The binder covered a surface of the lysine N-acyltransferase MbtK, from Actinomycetes, made up of a helical stretch, the loop that follows it and part of a strand. Small and branched hydrophobic side chains lay among acidic ones there, with an arginine on the strand. No binding measurements entered this account: every structure and every outcome was computed.

Target sequence: MEFRRTTRADFPLLARWLGTPHVARFWNHETTPEAIERDFGGSVDGTEPSDDFIVEDAGVPVGFIQRSRICDYADEHIELIALADAPQDALTIDYFIGEGAATGRGVGTRMIREFTDLCFADWPAASAIIVPVIAGNPASWKALAAAGYERIAEGHIPPDNPIDDGWHVVYRRDRS

Starting design, a 75-residue minibinder: NEEEEREELERQERELKEALTRLSNYIDRLSIELKELIENGASEEDIERTANFLSIVIPFFFKQAEKLIEVIKKL

Predicted complex (target, then binder):
């Protein structure tokens, strides 16, 4: 798979994907151009310490994945840090498959596995990647498990979508 | 009802005690790591990163402790 940096030309695609029911269910993100610019523009400009990627399979956009150091967003991750005993050099990732036709074909697992390798190659100092997933999203945490992540904790973290109860499962992959 | 309220408070108490234990252990490890970084002459960036984590975790520990006190008062 290819991981190319997100550009503003991709924002209409992100808005469409974020409005798709299987993505919107968990991300609960506004899809107006203003909201997309507000939340993704900083990564594009290099003013936010988040790396955001369009995921392409054989040149076709299929999804979105982002990474950051947990320490760069420690206030936002304080519950995760406490629950997972997160090393200060740990990364986290967040992702979705935007195209419904690409779901259920192992695309998510391949994406996570290949992106994990890229993260460790790009950050030699990172000892682990730690990912919280709402427990009611088994497609996501099963893809993490299939990609070699291990469940290390469960607990309450404020959810992105208020209809969720906030119970998360936490997955970890150490540097090989 | 009163029984359901008490059961919820007891659940909150257990969760808060577990959280405080994990946070205490985390603070202890960060404190040890910071001391070692200083003693070994680590970079300012490494020292600042560890100190920043402490500056975030310690206030959160106190917030959880305050919540536990309030739960105990209701029991």
């Amino acid at each position: 798979m290819e991981f190319r940096r997100t550009t503003r030309a991709d924002f209409p695609l992100l808005a469409r994907w974020l409005g798709t029911p299987h993505v919107a269910r968990f991300w609960n993100h506004e899809t107006t151009p203003e909201a997309i610019e507000r939340d993704f523009g900083g990564s594009v400009d290099g003013t936010e310490p988040s790396d955001d990627f369009i995921v392409e399979d054989a040149g076709v956009p299929v999804g979105f994945i982002q990474r950051s150091r947990i320490c760069d967003y420690a206030d936002e991750h304080i519950e995760l840090i406490a629950l997972a005993d997160a090393p200060q050099d740990a990364l986290t990732i967040d992702y979705f498959i935007g195209e419904g036709a690409a779901t259920g074909r192992g695309v998510g697992t391949r994406m996570i596995r290949e992106f994990t390798d890229l993260c460790f190659a790009d950050w030699p100092a990172a000892s682990a990647i730690i990912v919280p997933v709402i427990a009611g999203n088994p497609a996501s945490w099963k893809a993490l498990a299939a990609a070699g992540y291990e469940r290390i904790a469960e607990g309450h973290i404020p959810p992105d979508n208020p209809i969720d109860d906030g119970w998360h499962v936490v997955y970890r992959r150490d540097r090989s | 009802n009163e029984e359901e309220e008490r059961e919820e408070l007891e659940r909150q108490e257990r969760e808060l005690k577990e959280a405080l234990t994990r946070l205490s252990n985390y603070i202890d490890r960060l404190s040890i790591e910071l001391k070692e970084l200083i003693e070994n002459g680590a970079s300012e960036e490494d020292i600042e990163r560890t100190a920043n984590f402490l500056s975030i975790v310690i206030p959160f520990f106190f917030k959880q402790a305050e919540k536990l006190i309030e739960v105990i008062k209701k029991l």

In the starting model, the binder's first helix placed Leu23 against the target's Ala82 and Tyr26 against Ile81, Asp85 and Ala86. Its Arg29 formed a salt bridge with Asp85, and its Glu33 hydrogen-bonded to Gln88. From the binder's second helix, Phe53, Ile56, Val57 and Phe60 covered the target around Ala74, Ile78 and Ile81, while Thr50 hydrogen-bonded to Gln88 and Arg49 lay near Arg69. Each mutant was made from, and compared with, the best design so far, called the template. All replacements were in the binder.

The first mutant had glutamate in place of Gln12 and histidine in place of Phe60, and it was disfavored by the calculation. Position 12 had made no lasting contact, whereas Phe60 had rested against the target's Ile78 and Glu79. The mutant could not be placed reliably on the target. A smaller, more polar ring may have covered Ile78 less well, although the two replacements were not separated.

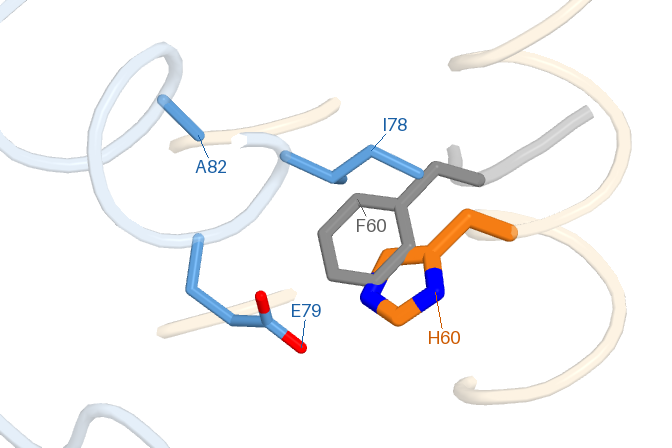
Histidine in place of Phe60 near the target's Ile78, Glu79 and Ala82, with the old side chain gray, the new one orange and target residues blue. Only one of the repeated predictions is pictured each time, with dashes for its possible hydrogen bonds; the discussion ignores those that don't recur across predictions.

Lysine in place of Glu33, together with arginine in place of Phe53, was predicted to be neutral. Lys33 only grazed the target's Gln88. Phe53 had contacted Cys71, Ala74, Ile81 and Gln88; Arg53 stayed against Cys71, hydrogen-bonded to its backbone and formed a salt bridge with Asp72, but came close to the like-charged Arg69. The binder shifted, bringing its Ala19 and Arg22 onto the target around Ala82, while Tyr26 lost Ala86 and Ile56 lost Ala74. Gains and losses apparently balanced, and the template stayed.

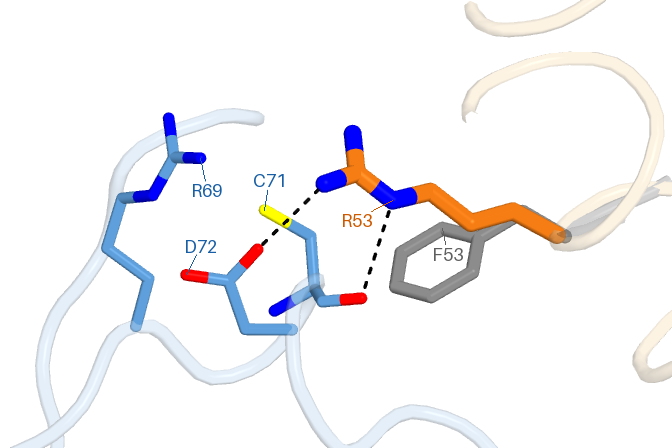
Arginine in place of Phe53 near the target's Arg69, Cys71 and Asp72, with the old binder laid onto the new pose.

With tyrosine in place of Phe60, predicted affinity was essentially unchanged. The ring kept its contact with the target's Ile78 but no longer reached Glu79. A large aromatic ring seemed to serve here with or without a hydroxyl, and the replacement was not adopted.

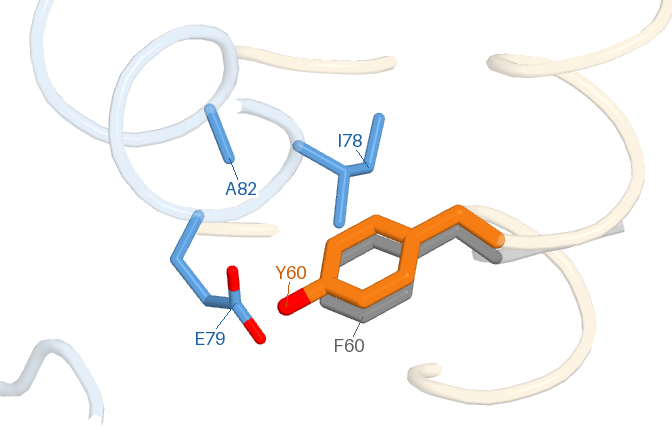
Tyrosine in place of Phe60, with the target's Ile78, Glu79 and Ala82.

The next mutant carried histidine in place of Glu33 and valine in place of Ile56. The calculation neither favored nor disfavored it. His33 leaned against the target's Gln88 instead of hydrogen-bonding to it. Val56 touched Asp75 and Ile78 as well as Ala74, and the binder's Arg22 reached Ala82, Leu83 and Ala84. Valine preserved the branched hydrophobic character of isoleucine, which may explain why it was tolerated. The added contacts brought no net gain, so the template remained.

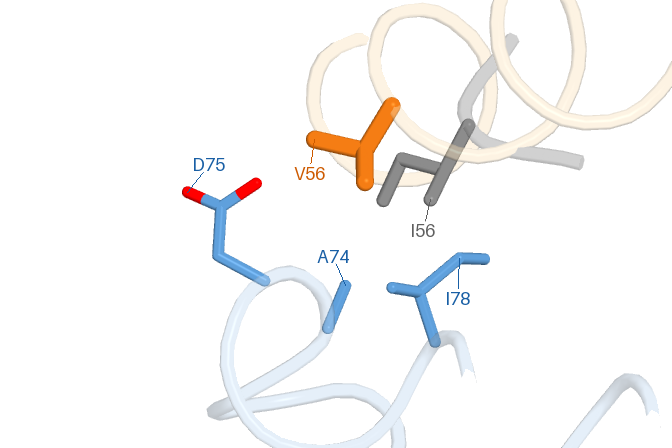
Valine in place of Ile56, with the target's Ala74, Asp75 and Ile78.

Phenylalanine in place of Leu23 was predicted to be deleterious. Leucine had sat against the target's Ala82, and with phenylalanine no dependable binding arrangement emerged. The rigid ring was probably too bulky for a position so close to the target helix.

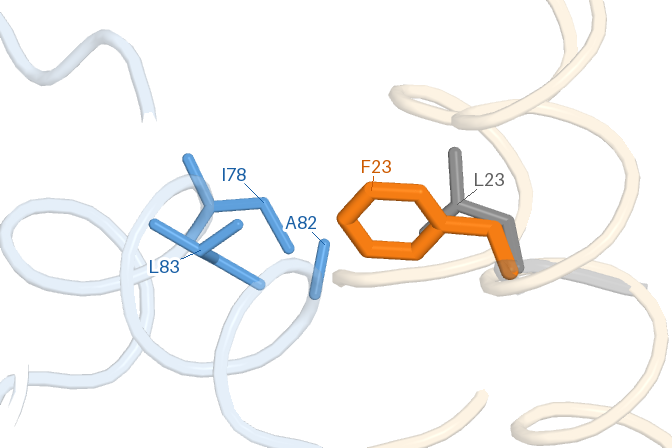
Phenylalanine in place of Leu23, laid onto the earlier design's pose, with the target's Ile78, Ala82 and Leu83.

For glutamine in place of Tyr26 combined with glutamate in place of Arg49, predicted affinity was much higher. Arg49 had touched the target's Cys71 but also held its positive charge near Arg69; Glu49 turned that likely repulsion into a salt bridge. Gln26 gave up the tyrosine's packing and its hydrogen bond to the Ala86 backbone, bonding to the Ile81 backbone instead. Elsewhere, the binder's Phe60 gained contact with Ala82, and Glu33 lost its hydrogen bond to Gln88. The charge reversal offered the simplest explanation, but neither replacement was tested alone. This mutant became the template.

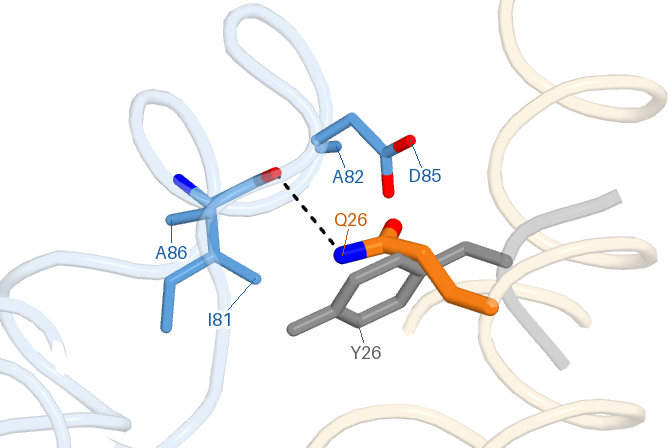
Glutamine in place of Tyr26, with the target's Ile81, Ala82, Asp85 and Ala86.

Glutamate in place of Gln26 and valine in place of Glu49 were strongly disfavored by the calculation, which left the binder's position uncertain. Unlike glutamine, a charged glutamate cannot donate a hydrogen bond to a backbone carbonyl such as that of the target's Ile81, and it would have brought negative charge near Asp85. Valine could not maintain the salt bridge with Arg69. Either change might have been responsible.

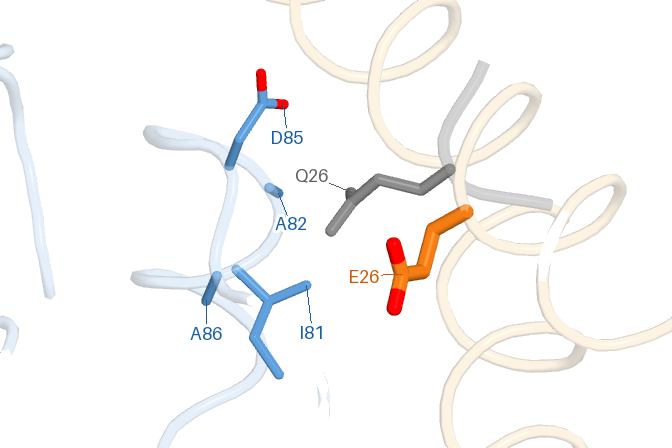
Glutamate in place of Gln26, with the target's Ile81, Ala82, Asp85 and Ala86.

A mutant with glutamate in place of both Arg29 and Phe53 had much lower predicted affinity. Glu29 lost the salt bridge with the target's Asp85 and found no stable partner. The binder took up a different pose, in which Glu53 paired with Lys142, leaving the phenylalanine's site among Cys71, Ala74, Ile81 and Gln88. Two added negative charges presumably suited the acidic original surface poorly, and the new salt bridge did not compensate.

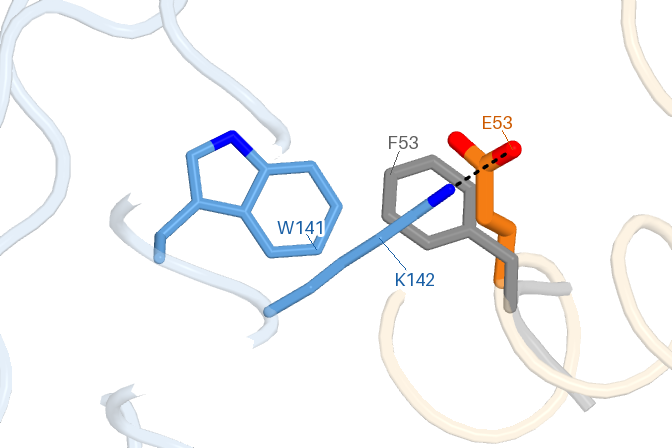
Glutamate in place of Phe53 near the target's Trp141 and Lys142, with the old binder laid onto the new pose.

Glutamate in place of Ile56, paired with asparagine in place of Val57, was predicted to be highly deleterious. In the template, Ile56 lay against the target's Ala74, Asp75 and Ile78, and Val57 brushed Ile78 and Ile81. The mutant yielded no trustworthy complex. Polar groups are costly to bury against hydrocarbon, and a carboxylate beside Asp75 could have added repulsion, though the share of each replacement was unresolved.

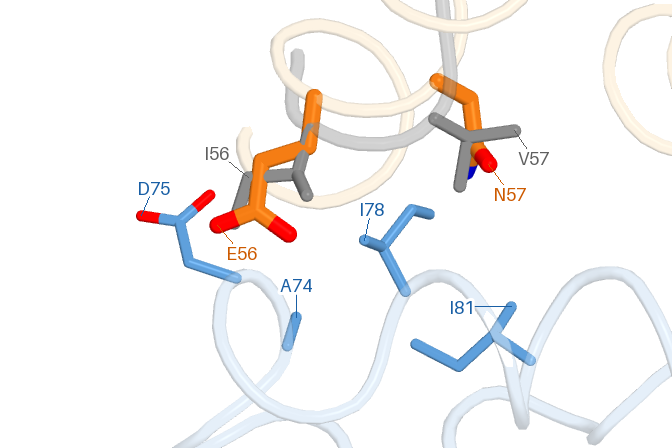
Glutamate in place of Ile56 and asparagine in place of Val57, laid onto the earlier design's pose, with the target's Ala74, Asp75, Ile78 and Ile81.

With valine in place of Arg29, predicted affinity was lower. The salt bridge with the target's Asp85 disappeared, and the short, uncharged side chain made no persistent contact of its own. As a single replacement, it suggested that the arginine's charge and reach contributed to the modelled binding.

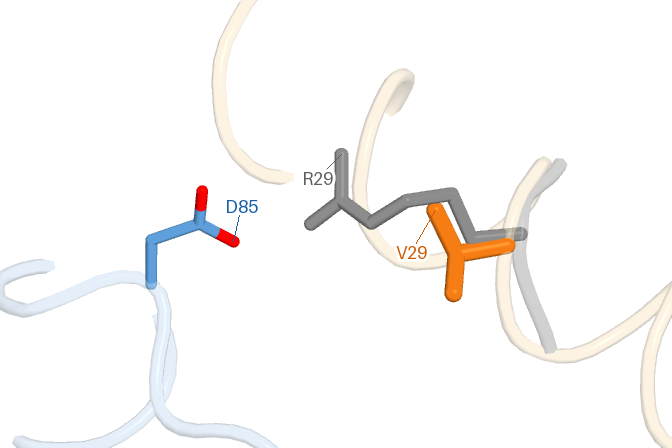
Valine in place of Arg29, with the target's Asp85.

Phenylalanine in place of Leu23 was then combined with leucine in place of Glu33, and the calculation strongly disfavored the pair. Once again the binder could not be positioned with any certainty. Glu33 had been only marginally in touch with the target's Gln88, while Leu23 had rested on Ala82. Crowding by the ring would fit both mutants carrying Phe23, but the part played by Leu33 remained unknown.

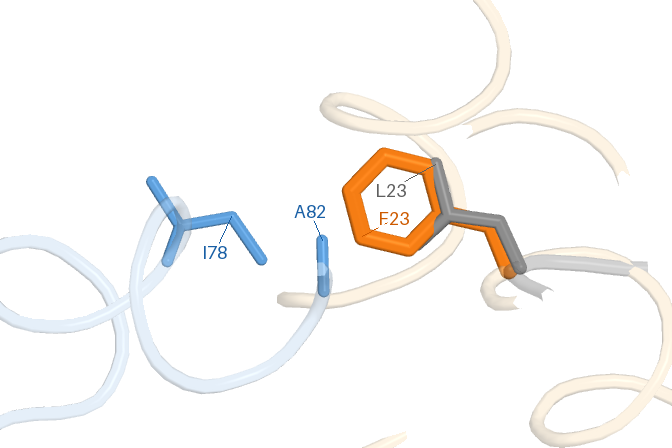
Phenylalanine in place of Leu23, laid onto the earlier design's pose, with the target's Ile78 and Ala82.

Leucine in place of Gln26 with tyrosine in place of Glu49 gave much lower predicted affinity. No well-defined complex was obtained. The leucine side chain could not hydrogen-bond to the backbone of the target's Ile81, and tyrosine had no charge to pair with Arg69. As with the earlier replacements of Gln26 and Glu49, both polar links were removed together, so their separate worth could not be judged.

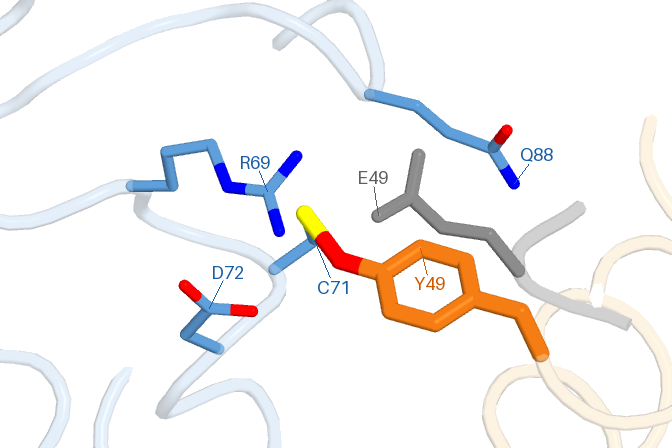
Tyrosine in place of Glu49, with the target's Arg69, Cys71, Asp72 and Gln88.

Tyrosine in place of Arg29 was predicted to be strongly deleterious. The binder lost the charge that had paired with the target's Asp85, and its placement became unreliable. Every mutant lacking Arg29 had now been disfavored, consistent with a need for that salt bridge. The ring's bulk may have made tyrosine more disruptive than valine.

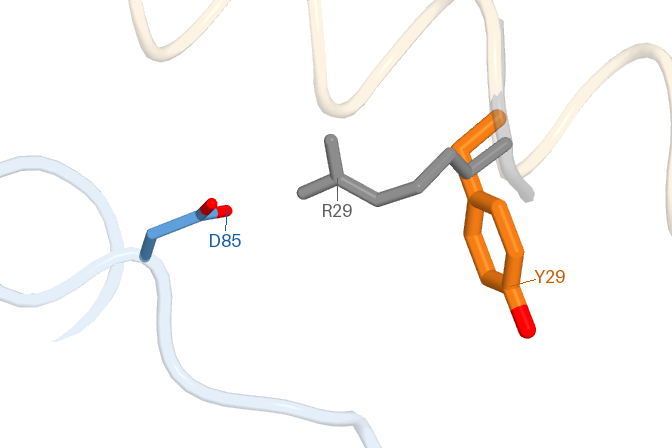
Tyrosine in place of Arg29, with the target's Asp85.

Tyrosine in place of Phe60 returned, this time with arginine in place of Lys67, and the mutant was favored by the calculation. Tyr60 contacted the target's Ile78, Glu79 and Ala82, just as the template's phenylalanine had, and neither residue at position 67 engaged the target steadily. The binder's Gln26 gained a hydrogen bond to the Ala86 backbone. Contacts at the replaced positions did not explain the gain, and since Tyr60 alone had been neutral in the starting design, neither replacement could be credited. Both were carried into the new template.

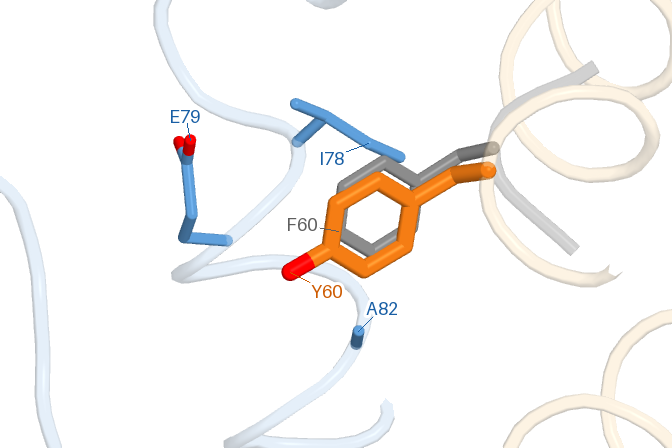
Tyrosine in place of Phe60, with the target's Ile78, Glu79 and Ala82.

Lysine in place of Glu33, on its own, was predicted to be beneficial. Where the glutamate had scarcely reached the target's Gln88, the lysine hydrogen-bonded to it. Its longer, flexible side chain probably helped, and a positive charge may have suited this acidic surface. Its earlier neutral showing had come alongside Arg53, in a shifted pose and on a different template. This mutant became the template.

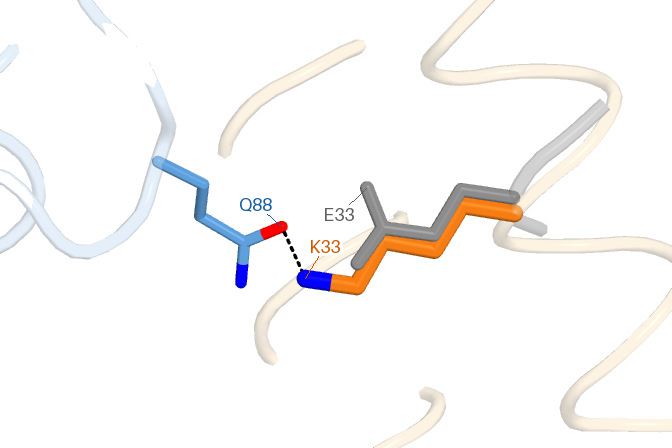
Lysine in place of Glu33, with the target's Gln88.

The calculation disfavored serine in place of Asn1 together with threonine in place of Leu30. Position 1 stayed out of steady contact, and Thr30, like the leucine, only skimmed the target's Gln88. The binder's Arg22 gained contact with Leu83 and Thr50 with Gln88, but Ile56 lost Ile78 and Tyr60 lost Glu79. Threonine is less favorable in helices than leucine and might have subtly altered how the binder sat, although the contacts gave no clear cause.

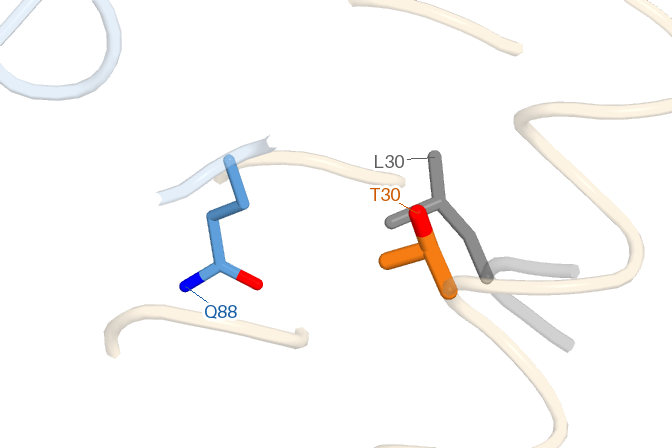
Threonine in place of Leu30, with the target's Gln88.

Lysine in place of Glu10 and glutamine in place of Glu48 left predicted affinity about the same. Neither position held a contact with the target before or after, so making the binder less negative at these sites seemed to matter little. The template was retained.

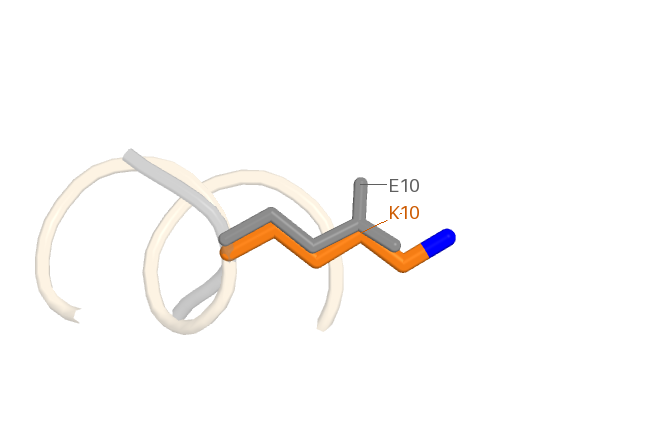
Lysine in place of Glu10, with no target residue close enough to be drawn.

The best design overall was the template established by the single lysine replacement at position 33. It differed from the start by Gln26, Lys33, Glu49, Tyr60 and Arg67. Its predicted affinity was much higher than the starting design's, and its interface was modelled with confidence.

Final design: NEEEEREELERQERELKEALTRLSNQIDRLSIKLKELIENGASEEDIEETANFLSIVIPYFFKQAERLIEVIKKL

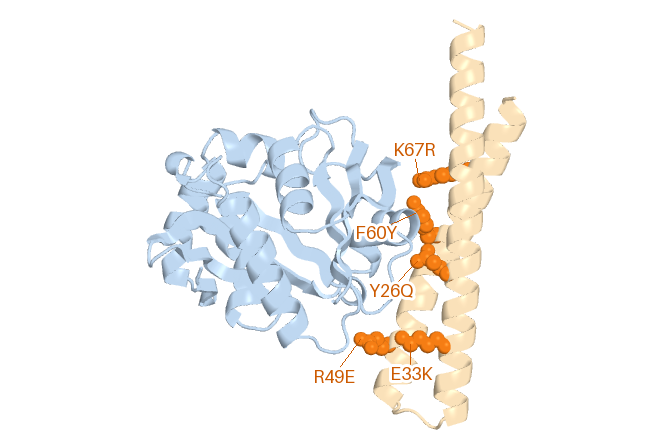
The whole final complex, with the target pale blue, the binder pale orange and the side chains that differ from the start as orange spheres.

Against this target, the predictions favored a hydrophobic center bordered by matched polar partners. In the center, the binder's Leu23 met the target's Ala82, and Phe53 covered Cys71, Ala74, Ile81 and Gln88. A branched hydrophobic residue at binder position 56 lay over Ala74, Asp75 and Ile78, and a large aromatic ring at 60 over Ile78, Glu79 and Ala82. Arginine at 53 was tolerated in one double mutant with a shifted pose, but brought no gain.

At the border, the predictions favored the binder's Arg29 opposite the target's Asp85, and Lys33 hydrogen-bonding to Gln88 alongside Thr50; positions 29 and 33 had the support of single replacements. Gln26, bonding to the target backbone, and Glu49, opposite Arg69, were favored as a pair, even though Glu49 also lay near the target's Asp72. The calculation argued against a bulky ring at 23 and against losing the positive charge at 29. With less certainty, because they arose in double mutants, it also argued against acidic or small polar side chains in the hydrophobic center and against giving up the polar links at 26 and 49.